# Side-chain swaps in a minibinder against a Kineosporia ATP-binding protein

The target was an ATP-binding protein from Kineosporia, possibly a single domain of it.

Target sequence: MKDIPSRIPRHPHGLWTLADLAELAPVREQLGGLCRREPPVVLPPDSPVMAEPRRRVELVCTELVGNALRHGRPPVRVELASTATHWLITVQDAAPQEHPVLGSPVAEQIGGRGLAIVLALSSQAGWYVEGPSKTVWAEIPDLPPEELLRRLKLSSA

Starting binder: GEFRREFEKVLAFAPTPAAREAGIRKFERVLRENPGARERADRDKRFRANVLLDVLLDIFEVDSQ

Co-folded model of the target and the binder:
Amino acid sequence: MKDIPSRIPRHPHGLWTLADLAELAPVREQLGGLCRREPPVVLPPDSPVMAEPRRRVELVCTELVGNALRHGRPPVRVELASTATHWLITVQDAAPQEHPVLGSPVAEQIGGRGLAIVLALSSQAGWYVEGPSKTVWAEIPDLPPEELLRRLKLSSA
Amino acid sequence: GEFRREFEKVLAFAPTPAAREAGIRKFERVLRENPGARERADRDKRFRANVLLDVLLDIFEVDSQ
Repeated sequence: MKDIPSRIPRHPHGLWTLADLAELAPVREQLGGLCRREPPVVLPPDSPVMAEPRRRVELVCTELVGNALRHGRPPVRVELASTATHWLITVQDAAPQEHPVLGSPVAEQIGGRGLAIVLALSSQAGWYVEGPSKTVWAEIPDLPPEELLRRLKLSSA
Repeated sequence: GEFRREFEKVLAFAPTPAAREAGIRKFERVLRENPGARERADRDKRFRANVLLDVLLDIFEVDSQ
């Protein structure tokens, strides 16, 4: 259990409440649309343009919200906020006794691969309980693809 | 080489045949859009990482629709 670091002011961008998985795709799209970071670098024509910060934030959103809807208790509340260097996603549900088992190899093999991806894409992540609710959170910085694959042990260097 | 080994590891993350196929289709699109990509992926770590991450993200997005 780990609280969100509170020392840096965060700019709120949106708050969504979901009751079921059917609402996830529209919320993900809206949340991604708020992640407007345009790189100043022009990529070579033969370079794949991929792994955008928006796409990383959308994937983390999908995994955290999907987990809360499948394994937690609605209503599920999602907030997107930012600092100068990170996006913060918080996902709250009404299941304070059901918290993620971070870093478990068995959970990753059986269906917990989404949590491994969240941890690889995040500079920090954690969860806490407040009264009848649990909040899971992730800070998503701009990381180069090499670092992400290294965290997943998919790159030899 | 390095790309083939790492690509096989990425495909192993796929929880279903549909997710695995999505990853393969993504790489095939990369090849169509980027001539010489297979050879470059073996010798250029940054290019390889971009391709592999894009494949991995497609694999995990298959259940988000």

All structures and binding outcomes described here were predicted by computer, and none was measured.

## K45Y

The swap K45Y, in the binder's fourth helix, was expected to reduce affinity, so the starting design remained the reference. The lysine had only grazed target A157, and the tyrosine mutant could not be placed with confidence. That faint original contact did not explain the loss.

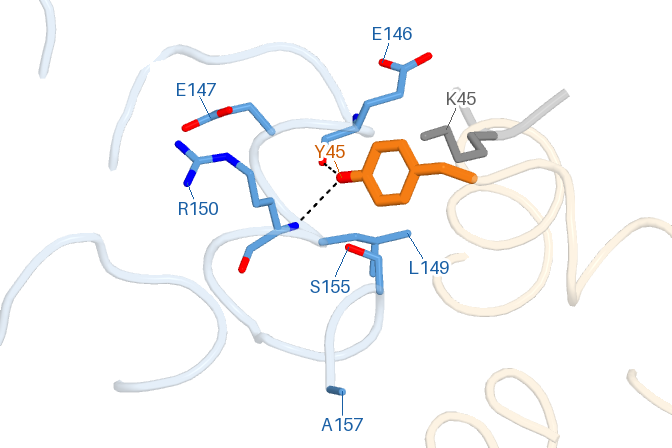
Binder K45Y near target E146, R150 and A157, with the old side chain gray, the new one orange and target residues blue. The close-ups each come from a single predicted structure, whose polar contacts are dashed; only those that persist from model to model count as bonds in the text.

## L53I

L53I, in the same helix, left predicted affinity about unchanged and was not kept. Leucine had rested against target A51 and P145, whereas isoleucine, in a shifted pose, met P145, L148 and L149. Binder R40 lost its salt bridge to target D46. Either aliphatic shape apparently suited this nonpolar patch.

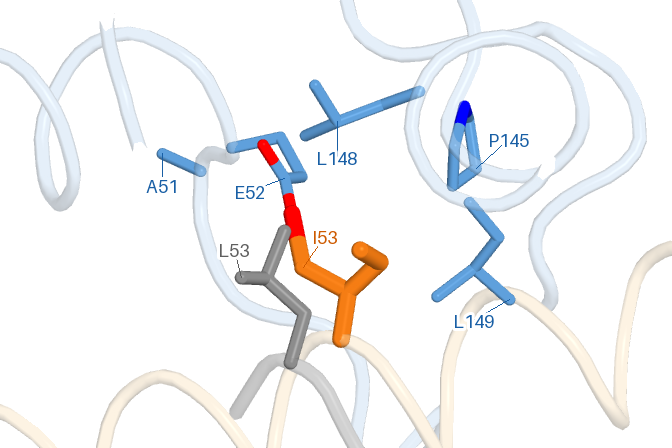
Binder L53I with target A51, P145, L148 and L149.

## F13M

No real change in affinity was expected from F13M in the first helix, and the reference stood. Phenylalanine had lain against target R113 and L154, while methionine reached only L154. Binder R40 again lost its bridge. A flexible hydrophobic side chain seemed an adequate substitute for the ring.

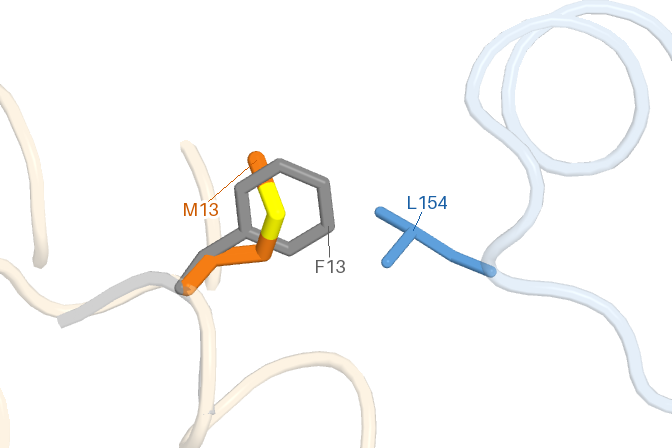
Binder F13M near target L154, with the old binder laid onto the new pose.

## N50M and L53Y

Together, N50M and L53Y were expected to weaken binding and were discarded. These fourth-helix residues had shared target P145, with the asparagine also touching target M50 and the leucine target A51. The mutant had no reliable pose. Tyrosine may have been too bulky where isoleucine had fitted, but the methionine could equally have been responsible.

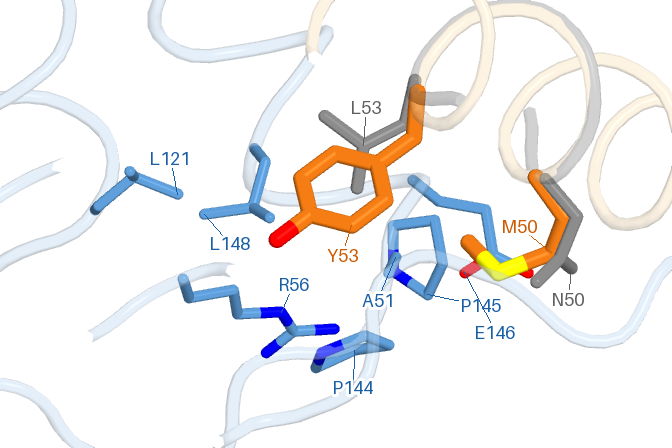
Binder N50M and L53Y near target A51, P145 and L148, with the mutant laid onto the earlier design's pose.

## D54R

The charge reversal D54R was expected to make little difference to affinity and was not adopted. The aspartate, in the fourth helix, had formed a salt bridge with target R55, which arginine could not reproduce. Binder D58 and E61 also paired with R55 in the reference and might have compensated, but the mutant's uncertain pose left that in doubt.

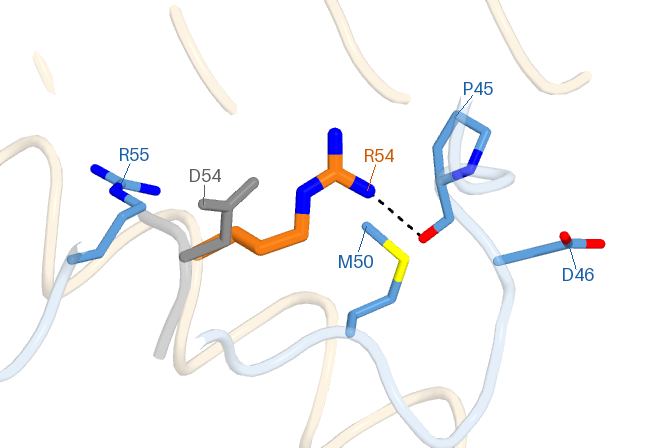
Binder D54R near target D46, M50 and R55.

## E2A

Predicted affinity held roughly steady with E2A, near the start of the first helix, so the reference stayed. Glutamate had hydrogen-bonded to target S156, while alanine made no lasting contact. Binder R40 and L53 also let go of target D46 and A51, respectively. The hydrogen bond appeared dispensable.

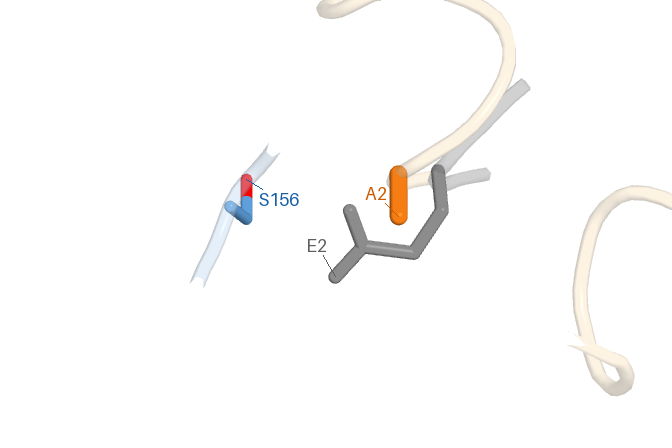
Binder E2A beside target S156.

## E6D and P17E

The pair E6D and P17E was expected to enhance affinity, and this mutant became the reference. In the first helix, the shorter aspartate kept the hydrogen bonds to target S156, including its backbone, and the packing on S155, but no longer reached L154. Position 17, in the second helix, had no stable target contact before or after.

Elsewhere, binder L53 traded target A51 for E52, binder D54 gained target P48, and binder F60 gained target A120. The fourth helix may have settled better, though neither swap could be credited individually.

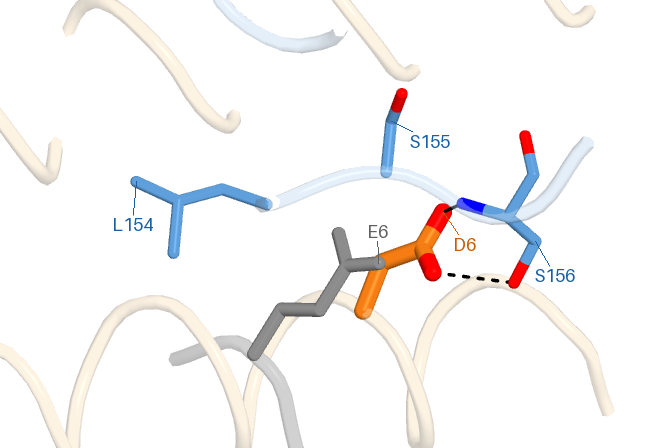
Binder E6D with target L154, S155 and S156.

## N50K and L57I

Lower affinity was expected when N50K was combined with L57I, and both were dropped. In the reference's fourth helix, N50 lay against target V49 and P145, and L57 against target R55. No dependable pose emerged for the mutant. A long, charged lysine may have suited its nonpolar neighbours poorly, or isoleucine's branching may have disturbed the helix packing.

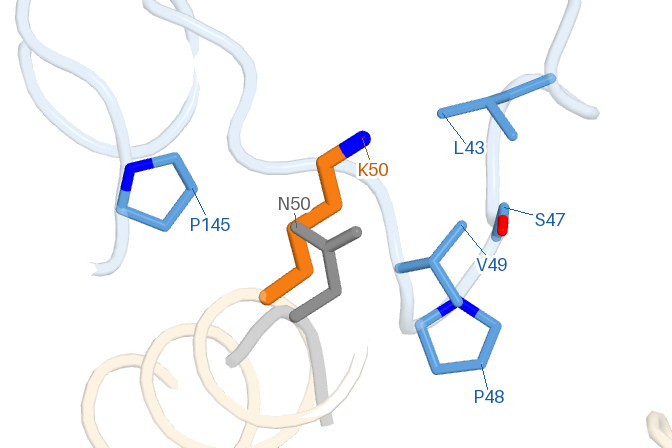
Binder N50K near target P48, V49 and P145.

## L56F

L56F, also in the fourth helix, was expected to leave affinity much as it was and was not retained. Leucine had touched target L154, and the larger ring added I117 and L152 as the pose shifted. Binder F13 gained a backbone hydrogen bond with target R113, and binder R46 met target E146.

However, the new contacts of binder L53, D54 and F60 disappeared, and binder E61 approached the like-charged target E58. Gains and losses plausibly cancelled.

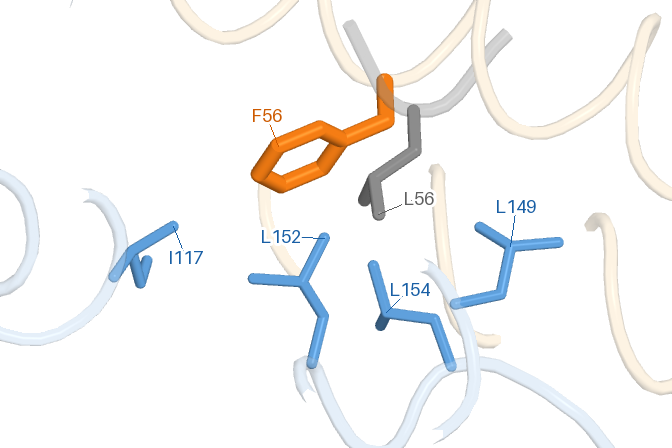
Binder L56F with target I117, L149, L152 and L154.

## D6Q and F60V

The mutant carrying D6Q and F60V was expected to bind less tightly and was set aside. Binder D6 had hydrogen-bonded to target S156, while F60, in the fourth helix, covered target L59, I117, A120 and L121. The new pose was unreliable. Valine would probably underfill that hydrophobic patch, although the glutamine's share of the loss was unknown.

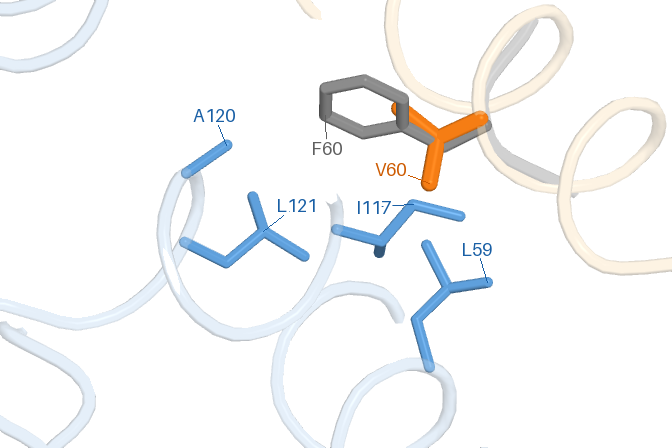
Binder F60V near target L59, I117, A120 and L121, with the mutant laid onto the earlier design's pose.

## D63N

D63N, near the end of the fourth helix, had no appreciable effect on expected affinity, and the reference was unchanged. Aspartate had leaned on target R113 and formed a salt bridge with it, whereas neutral asparagine only brushed R113 and I117. Binder D54 also lost target P48. The bridge seemed to contribute little overall.

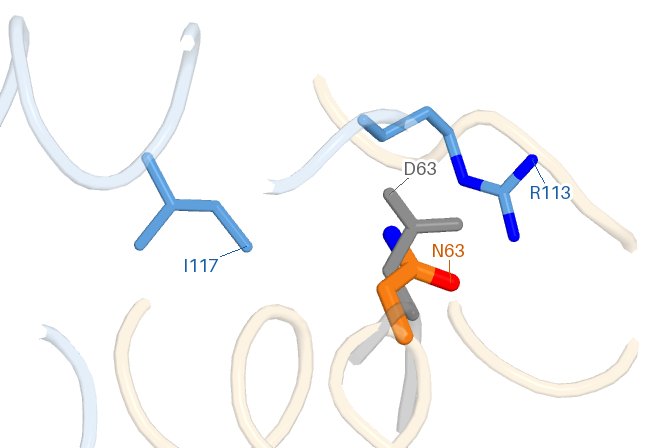
Binder D63N beside target R113 and I117.

## L57E

L57E was expected to reduce affinity sharply and was rejected. Leucine had packed against target R55, and the glutamate mutant yielded no trustworthy pose. Although an acid might seem a natural partner for arginine, the leucine probably used that side chain's hydrocarbon stem. A charge here may have been costly to bury.

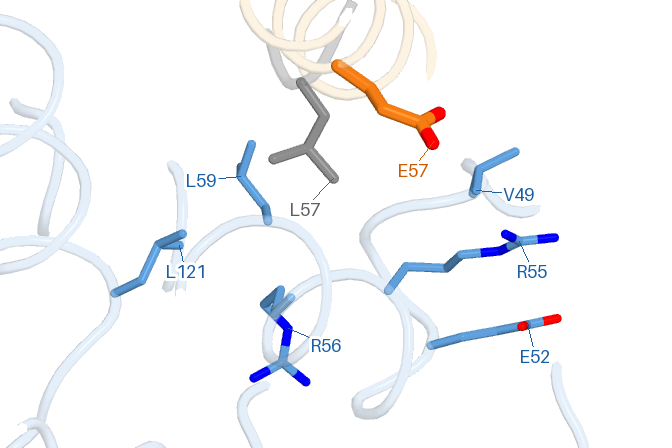
Binder L57E near target R55, R56, L59 and L121.

## D63L

A large enhancement of affinity was expected from D63L, which became the new reference. Leucine gave up the salt bridge to target R113 and made only glancing contact with R113 and I117, while binder E61 lost its bridge to target R55.

These contacts did not account for the gain. Removing the charge was unlikely to be enough, since asparagine had changed little. Leucine's hydrophobicity or its stronger preference for helices may have mattered.

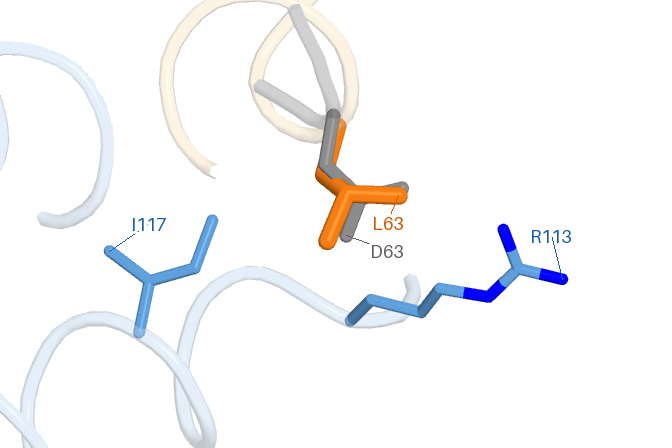
Binder D63L beside target R113 and I117.

## A12E

A12E, in the first helix, was expected to enhance affinity and was carried forward. Neither alanine nor glutamate held a steady contact with the target, and binder L56 lost its packing on target L154. The interface offered no explanation, although an indirect effect on the binder's fold or overall charge was possible.

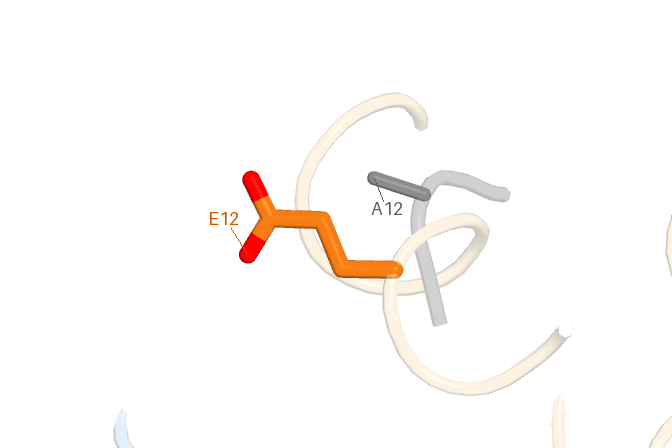
Binder A12E, with no target residue close enough to be drawn.

## N50D and L56K

N50D with L56K was expected to lower affinity greatly, and the reference was retained. Binder N50 had rested on target P145, and L56 had skimmed target L152 and L154.

The mutant bound in a different pose. Its aspartate hydrogen-bonded to target H86 and S123 and touched L148, while its lysine bonded to the backbone of target L119 and S122 and touched A120. One or both charges probably disfavored the original nonpolar setting, and the new hydrogen bonds did not appear to compensate.

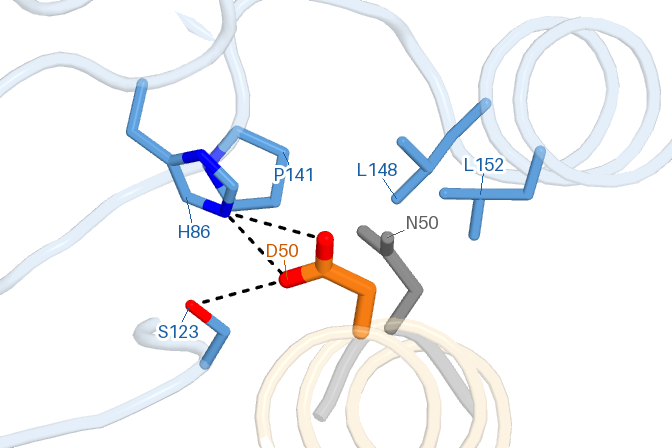
Binder N50D with target H86, S123 and L148, with the old binder laid onto the new pose.

## V10F and L63F

Combining V10F and L63F was expected to cause a steep fall in affinity, and neither was kept. In the reference, first-helix V10 packed against target L154, and L63 had come to rest on target R113. The mutant's placement was uncertain. Both swaps preserved hydrophobicity, so ring size or shape at either site was a plausible cause.

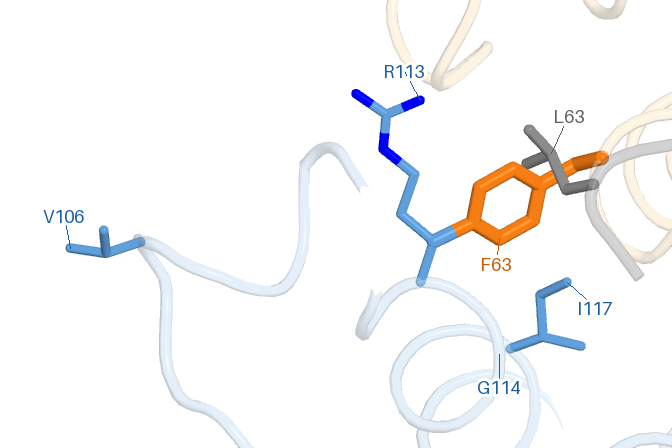
Binder L63F near target R113, G114 and I117.

## L56W and S64K

The swaps L56W and S64K, both in the fourth helix, were expected to weaken binding severely and were abandoned. Binder L56 had lightly touched target L152 and L154, and S64 had hydrogen-bonded to target E63. No convincing pose was found. Tryptophan may have exceeded the room that phenylalanine had used, or lysine may have been too long to replace serine despite its complementary charge.

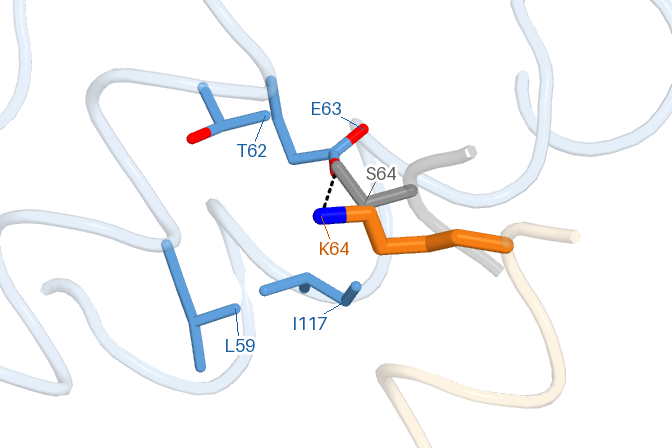
Binder S64K near target L59, T62 and E63.

## P15D and K45E

P15D together with K45E was expected to enhance affinity, and the mutant became the reference. In the loop after the first helix, proline had scarcely reached target R113, whereas aspartate formed a salt bridge with it. At position 45, glutamate replaced a marginal contact with target A157 by packing on E146 and bridging to R150.

Binder D6 also left target S155 and S156 to pair with K153, against which binder K9 now packed. Better charge matching plausibly explained the gain, though the swaps were not tested separately.

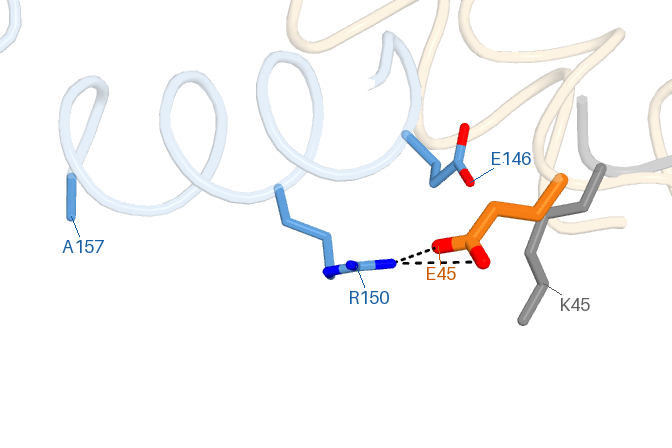
Binder K45E with target E146, R150 and A157.

## The resulting design

The best design carried E6D, A12E, P15D, P17E, K45E and D63L. It had a confidently modelled interface and was expected to bind far more tightly than the starting binder.

Final binder: GEFRRDFEKVLEFADTEAAREAGIRKFERVLRENPGARERADRDERFRANVLLDVLLDIFEVLSQ

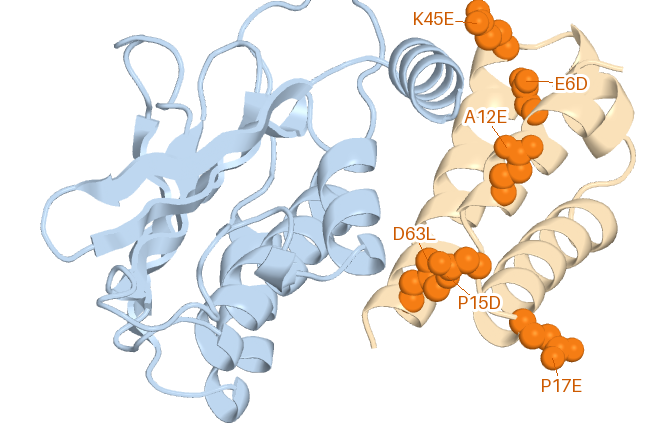
The final complex, with the target pale blue, the binder pale orange and side chains that differ from the start as orange spheres.

## What the predictions favored

The predictions favored a largely hydrophobic face on the binder's fourth helix. Binder A49, L52 and L53 covered the target patch formed by P145, L148 and L149. Binder L57 lay against target R55, R56 and L121, and F60 spanned target L59, I117, A120 and L121. Binder F13 and L56 met at target L152. Methionine at 13, isoleucine at 53 and phenylalanine at 56 were tolerated, while leucine at 63 was predicted to be much better than aspartate or asparagine.

Around this core, the favored design matched the target's charges. Binder D6, D15 and E45 paired with target K153, R113 and R150, respectively, and binder R46 with target E146. Binder D54, D58 and E61 surrounded target R55, although D54 appeared replaceable. Small polar residues remained at the edges, with binder N50 on target P145 and S64 bonded to target E63. Glutamates at 12 and 17 accompanied predicted gains without steady target contact.

The clearest choices to avoid were glutamate at 57 and tyrosine at 45. Evidence from paired swaps alone also cautioned against charges at 50 and 56, a smaller residue at 60, lysine at 64, and added aromatic bulk such as phenylalanine at 10 or 63, tyrosine at 53 and tryptophan at 56.